# Mutating a nanobody against an anti-sigma factor antagonist

The target is an anti-sigma factor antagonist from Bacillales.

Target sequence: MLKYECFEKSSLLEVTLIGDLDIDGTKIINEKLIPQLMKSKKINVNFEQVPFVDSSGVGLLINLVKTIRENDGNITISNISQDIHDVFEILQITEILGKETFIES

Starting nanobody, numbered sequentially along the chain: QVQLQESGGGLVQPGGSLRLSCAASGFTFSDFMMSWVRQAPGEGREWVSDIIPAIDRTYYADSVKGRFTIARDNVKNTLYLLMDSLKSDDTAVYYCARSVLATRGRRTVVYWGQGTQVTVSS

A model of the two together, with the target as the first chain:
Amino acid sequence: MLKYECFEKSSLLEVTLIGDLDIDGTKIINEKLIPQLMKSKKINVNFEQVPFVDSSGVGLLINLVKTIRENDGNITISNISQDIHDVFEILQITEILGKETFIES
Amino acid sequence: QVQLQESGGGLVQPGGSLRLSCAASGFTFSDFMMSWVRQAPGEGREWVSDIIPAIDRTYYADSVKGRFTIARDNVKNTLYLLMDSLKSDDTAVYYCARSVLATRGRRTVVYWGQGTQVTVSS
């Protein structure tokens, strides 16, 4: 079950995702997280506590990022594990979202 | 009950073309990653292609790039594999699959179709 925690510091909203990012996260991402993030202009999504992702979860992430950017928000992603990086690499996520989306902590 | 039924296989000469179809039922077809996987005689199963609606992307094994096209029709709940420039090495049973790509880059087949034989022979 996916959860999240938000912390604002110096105009940046840090969102820590906690748990698996898969199809079971659809409701919390679309109905809770996205509406909350739409209120901020600079956001980082921290993957430190995400141990598992699948192709459905990548789709949720892409929708989240694109929705924020369509609202003139700046959003980045940090702390993805090597295991998750392998999925992102196969799916060529940097071509979809831009390599600048992915930052070091 | 998820059901996947392939059709359109057959005997074709080298350089020929075929279109495989996979009729899907028992799930919301438009929501799920679908794949083609093939198995040549006496060999393991080889991933061929994915179509992933959640990210609006298709992917191909190097052995088929430029020759094969995966497509889907969400009105008819049908997955396709359009196969051009067929070679003898493409001879295999072709399976439609509902699959997942997950952490560590693992493709896992959740449901298999019944398979359709493609034979490329002069």
């Amino acid at each position: 079950m996916l959860k999240y925690e938000c912390f604002e510091k110096s105009s940046l909203l840090e969102v820590t995702l906690i748990g698996d990012l898969d199809i079971d996260g659809t409701k919390i991402i679309n109905e809770k997280l996205i509406p909350q993030l739409m209120k901020s202009k600079k956001i980082n999504v921290n993957f430190e506590q995400v141990p598992f992702v699948d192709s459905s979860g990548v789709g949720l992430l892409i929708n989240l990022v694109k929705t924020i950017r369509e609202n003139d928000g700046n959003i980045t992603i940090s702390n993805i594990s090597q295991d998750i990086h392998d999925v992102f690499e196969i799916l060529q996520i940097t071509e979809i979202l831009g390599k600048e989306t992915f930052i070091e902590s | 009950q998820v059901q996947l039924q392939e059709s359109g296989g057959g005997l074709v000469q080298p350089g020929g073309s075929l279109r495989l179809s996979c009729a899907a039922s028992g799930f919301t077809f438009s929501d799920f990653m679908m794949s083609w996987v093939r198995q040549a005689p006496g060999e393991g199963r080889e991933w061929v292609s994915d179509i992933i609606p959640a990210i609006d992307r298709t992917y191909y094994a190097d052995s088929v790039k430029g020759r094969f096209t995966i497509a889907r029709d969400n009105v008819k709940n049908t997955l396709y594999l359009l196969m051009d420039s067929l070679k003898s090495d493409d001879t295999a049973v072709y399976y439609c699959a509902r699959s997942v790509l997950a952490t560590r880059g693992r493709r896992t087949v959740v449901y298999w179709g019944q398979g359709t034989q493609v034979t490329v022979s002069s």

All structures and binding effects here are computed predictions, and experiments might show something different.

## Step 1: Y59N

The CDR2 mutation Y59N sends computed binding sharply down, so the starting design remains the incumbent. Binder Tyr59 rests against target Leu91 and hydrogen-bonds to its backbone. Asparagine, probably too short to reach, makes no lasting contact, and new contacts elsewhere do not compensate.

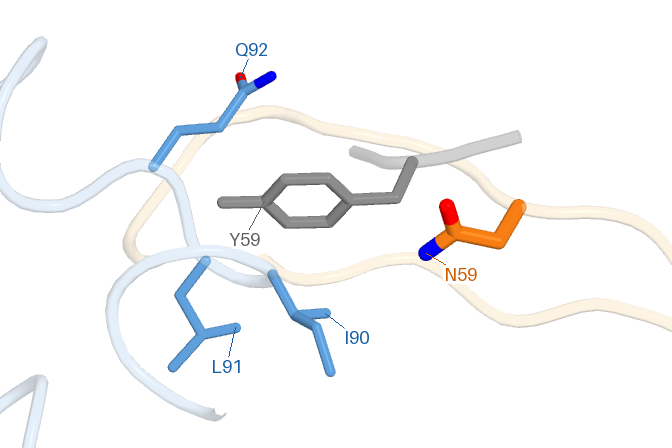
Y59N, with the old side chain gray, the new one orange, and target Ile90, Leu91 and Gln92 blue. Dashes in these pictures mark polar contacts in a single prediction; the description keeps to bonds found in a majority of the models.

## Step 2: A102S

With A102S in CDR3, computed binding is essentially unchanged, and alanine stays. Both side chains lie against target Phe52 and Asp54. The site appears to accommodate a hydroxyl without rewarding it.

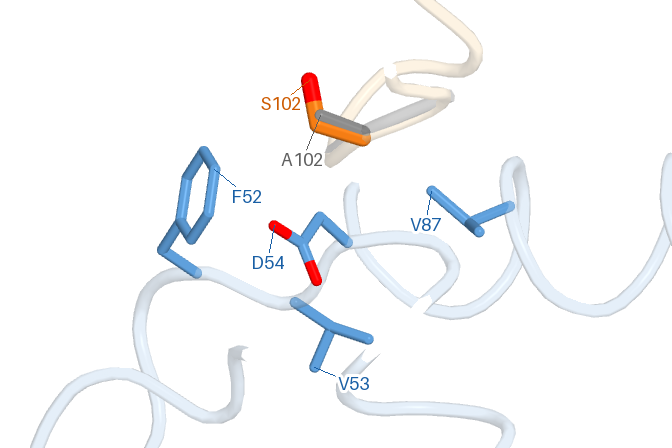
A102S beside target Phe52, Val53, Asp54 and Val87.

## Step 3: Y59I

The Y59I variant is predicted to bind more weakly and is set aside. Isoleucine only grazes target Ile90 and Leu91, and its side chain cannot make tyrosine's hydrogen bond. Hydrophobicity alone seems insufficient at this CDR2 position.

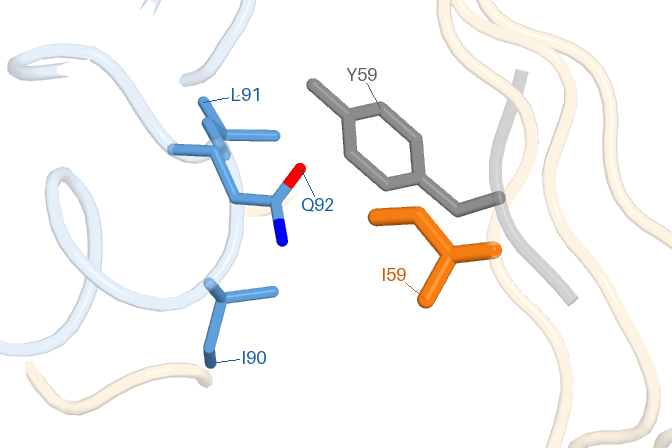
Y59I near target Ile90, Leu91 and Gln92.

## Step 4: I55F

I55F, also in CDR2, lowers computed binding greatly and is rejected. Binder Ile55 sits against a hydrophobic patch formed by target Val58, Ile62 and Leu91. Phenylalanine is also nonpolar but holds no stable contact, suggesting that the patch selects for shape.

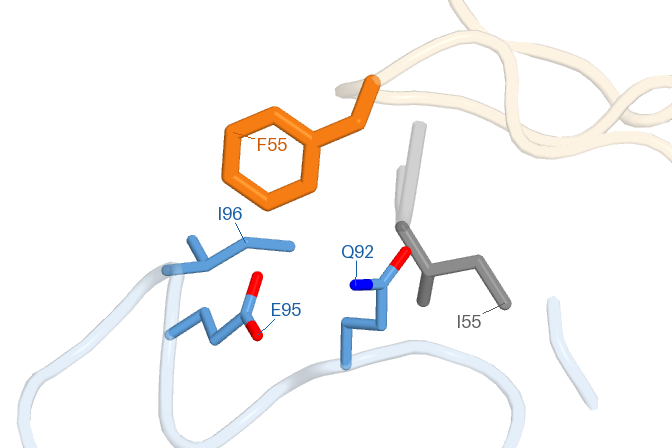
I55F with target Gln92, Glu95 and Ile96, the old binder superimposed on the new pose.

## Step 5: T103V

Computed binding goes down with T103V in CDR3, so threonine is retained. Valine preserves the packing against target Phe52 and Asp83 and the main-chain hydrogen bond with target Val53. It lacks the hydroxyl that also bonds to that backbone, and binder Leu101 loses contact with target Val87. Either loss may contribute.

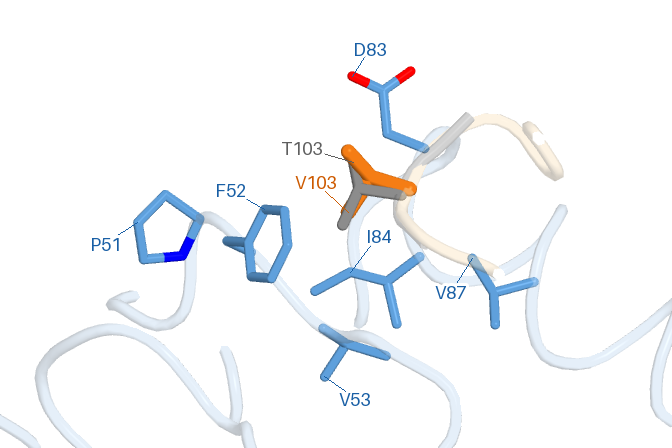
T103V among target Phe52, Val53, Asp83, Ile84 and Val87.

## Step 6: M33T

The CDR1 mutation M33T weakens predicted binding and is dropped. Both residues merely brush target Ser55, so their direct contacts do not explain the result. Binder Leu101 again leaves target Val87, which may reflect an indirect effect on CDR3.

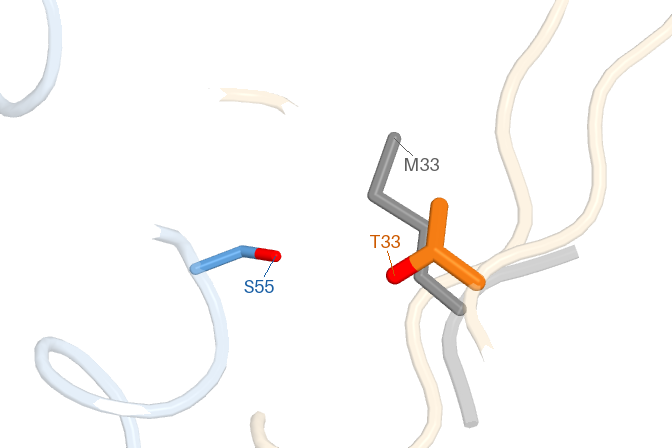
M33T near target Ser55.

## Step 7: G105Y

With G105Y in CDR3, computed binding goes up, and this variant becomes the incumbent. Glycine only skims the target helix from Asp83 to Ile90, and tyrosine has just a glancing contact with target Phe52.

The gain probably comes through neighboring binder Arg106, which now forms a salt bridge with target Asp86 and leans on target Ile90, although some packing is lost elsewhere. Replacing a flexible glycine may favor a loop shape that brings this neighbor to the helix.

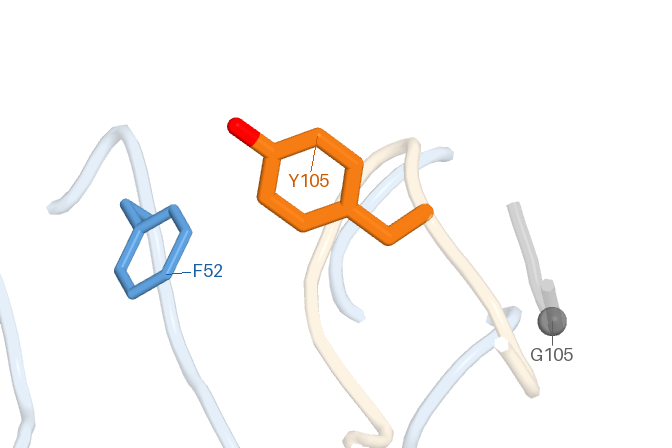
G105Y with target Phe52, the old binder superimposed on the new pose.

## Step 8: R106L

Adding R106L gives a design predicted to bind more tightly, making G105Y/R106L the incumbent. Leucine gives up the salt bridge but still packs against target Asp86 and Ile90. Binder Leu101 regains target Val87, while binder Thr103 loses its side-chain hydrogen bond to target Val53.

A compact nonpolar residue may suit the surface around target Ile90 better than a long, charged one. Exposed salt bridges often contribute little, because both partners must shed water to form them.

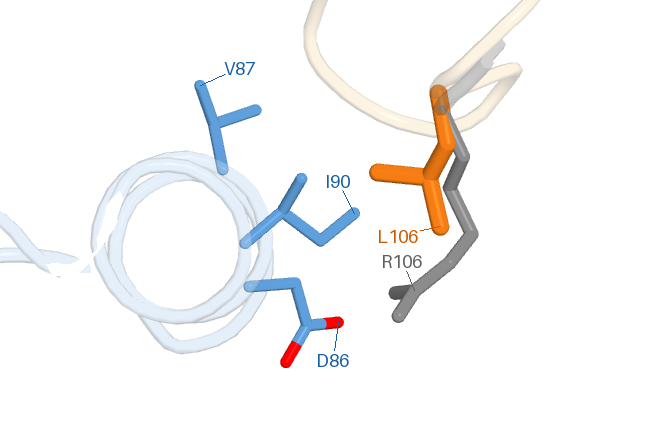
R106L beside target Asp86, Val87 and Ile90.

## Step 9: Y59M

Y59M brings computed binding far below the incumbent's and is discarded. Methionine reaches target Ile90 and Leu91 but loses tyrosine's backbone hydrogen bond and its packing against target Gln92. Together with the asparagine and isoleucine results, this suggests that the site prefers a rigid ring tipped with a hydrogen-bond donor.

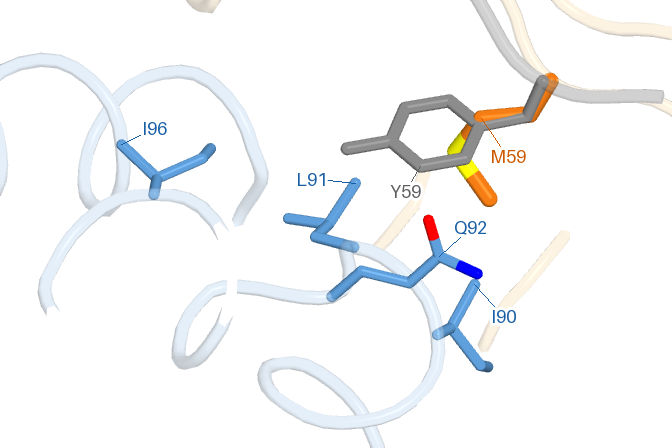
Y59M with target Ile90, Leu91, Gln92 and Ile96.

## Step 10: L101Y

The CDR3 variant L101Y is predicted to bind much more weakly, so leucine stays. Binder Leu101 nestles against target Val87, Ile90 and Leu91 while its backbone bonds to target Ser55. Tyrosine keeps all but the Val87 contact, and binder Thr103 loses its packing against target Val53, Ile84 and Val87. The larger ring probably disturbs how the loop sits.

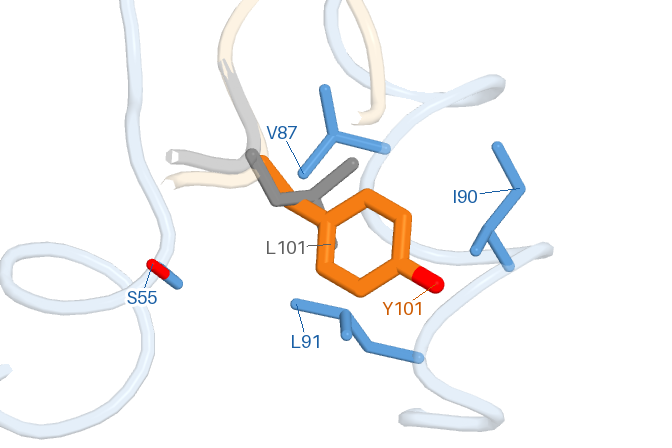
L101Y among target Ser55, Val87, Ile90 and Leu91.

## Step 11: F29I

F29I in CDR1 leaves computed binding about level and is not adopted. Neither side chain engages the target consistently, which fits the neutral result.

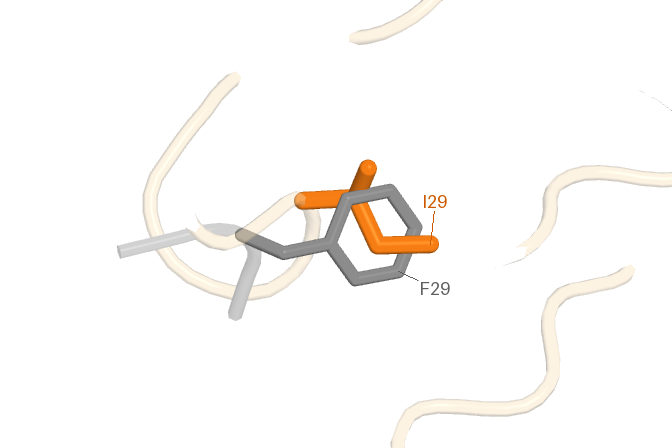
F29I, with no target residue close enough to draw.

## Step 12: A54G

Computed binding falls steeply with A54G in CDR2, and the incumbent stands. Alanine lightly touches target Ser55, Ser56 and Gly59, whereas glycine keeps no regular contact. Adjacent binder Ile55 also loses target Val58 and Leu91, so added flexibility may unsettle the loop that presents it.

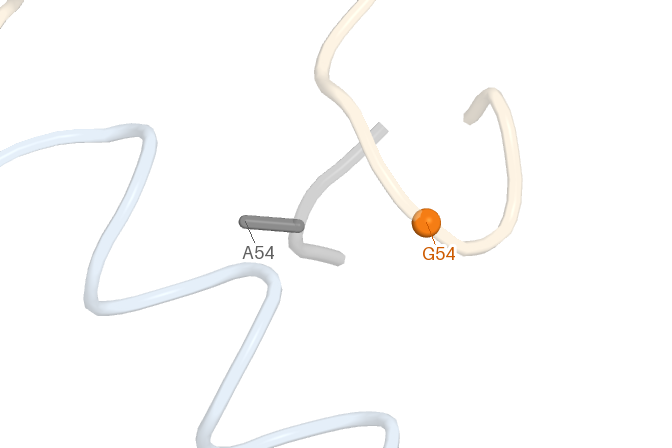
A54G, the old binder superimposed on the new pose, with no target residue near enough to show.

## Step 13: L101W

L101W causes a large drop in computed binding and is rejected. The variant has no reliable pose, so its contacts cannot be compared with leucine's. As with tyrosine, an aromatic side chain may be too bulky for the space beside target Val87, Ile90 and Leu91.

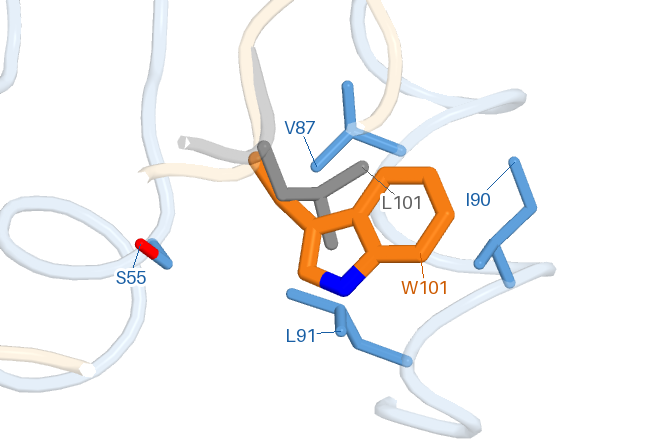
L101W with target Ser55, Val87, Ile90 and Leu91.

## Step 14: A102V

With A102V, the nanobody is predicted to bind far more weakly, and alanine is kept. Valine retains the contact with target Asp54 but loses target Phe52. Since serine is tolerated in the starting design, this CDR3 site probably has room only for small, unbranched side chains.

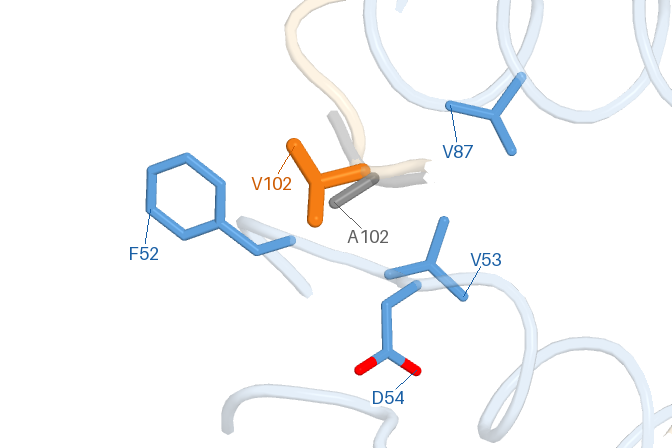
A102V beside target Phe52, Val53, Asp54 and Val87.

## Step 15: I55M

Computed binding goes down sharply with I55M, which is not carried forward. The modelled pose is too uncertain to show what replaces isoleucine's contacts with target Val58, Ile62 and Leu91. Neither flexible methionine nor flat phenylalanine substitutes well, suggesting that a compact, branched shape matters.

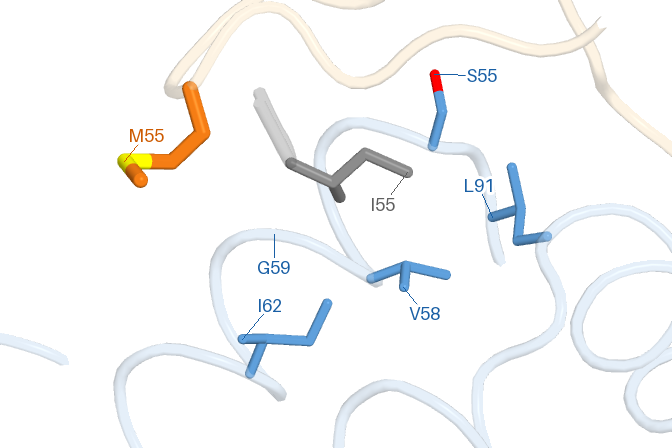
I55M superimposed on the earlier design's pose, with target Ser55, Val58, Gly59, Ile62 and Leu91.

## Step 16: A54N

A54N reduces computed binding by a wide margin, leaving the incumbent in place. Asparagine presses against target Gly59, which alanine only grazes, but binder Ile55 loses target Val58 and Leu91, just as with glycine. Alanine's value therefore seems to lie in positioning its neighbor.

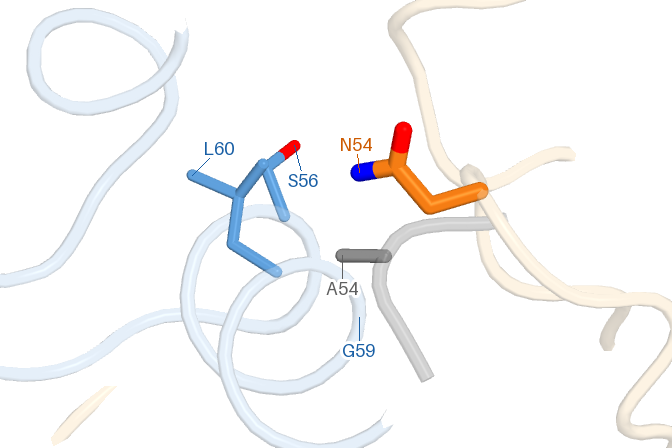
A54N with target Ser56, Gly59 and Leu60, the old binder superimposed on the new pose.

## What the target wants from a binder

The best design is G105Y/R106L, predicted to bind much more tightly than the starting nanobody, with a confidently modelled interface.

Final sequence: QVQLQESGGGLVQPGGSLRLSCAASGFTFSDFMMSWVRQAPGEGREWVSDIIPAIDRTYYADSVKGRFTIARDNVKNTLYLLMDSLKSDDTAVYYCARSVLATRYLRTVVYWGQGTQVTVSS

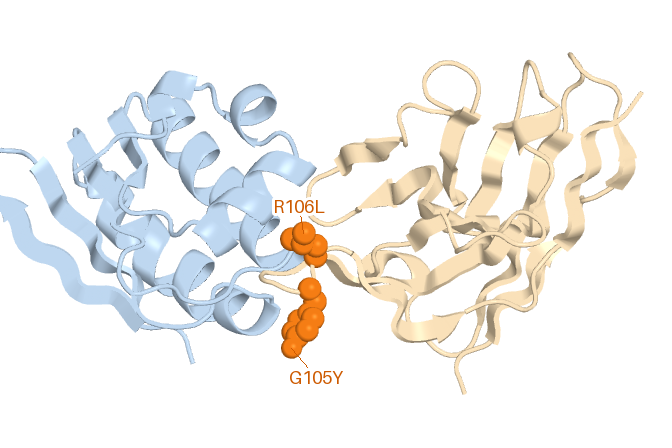
The final complex, with the target pale blue, the binder pale orange and the G105Y/R106L side chains as orange spheres.

The predictions favor branched aliphatic side chains against the target's helices: binder Ile55 on target Val58, Ile62 and Leu91, binder Leu101 on target Val87, Ile90 and Leu91, and binder Leu106 on target Asp86 and Ile90. At binder position 59 they favor tyrosine, which combines packing with a hydrogen bond to the target's Leu91 backbone.

Along target residues 52 to 55, the modelled CDR3 attaches through main-chain hydrogen bonds, and it fares best with a small residue at 102 and threonine at 103. Binder Ala54, Tyr105 and perhaps Met33 appear to help indirectly, by placing other residues.

The predictions argue against aromatic bulk at binder positions 55 and 101, methionine at 55, branching at 102, and replacing Tyr59 or Ala54. On this surface, a close fit appears to count for more than side-chain size or a salt bridge to target Asp86.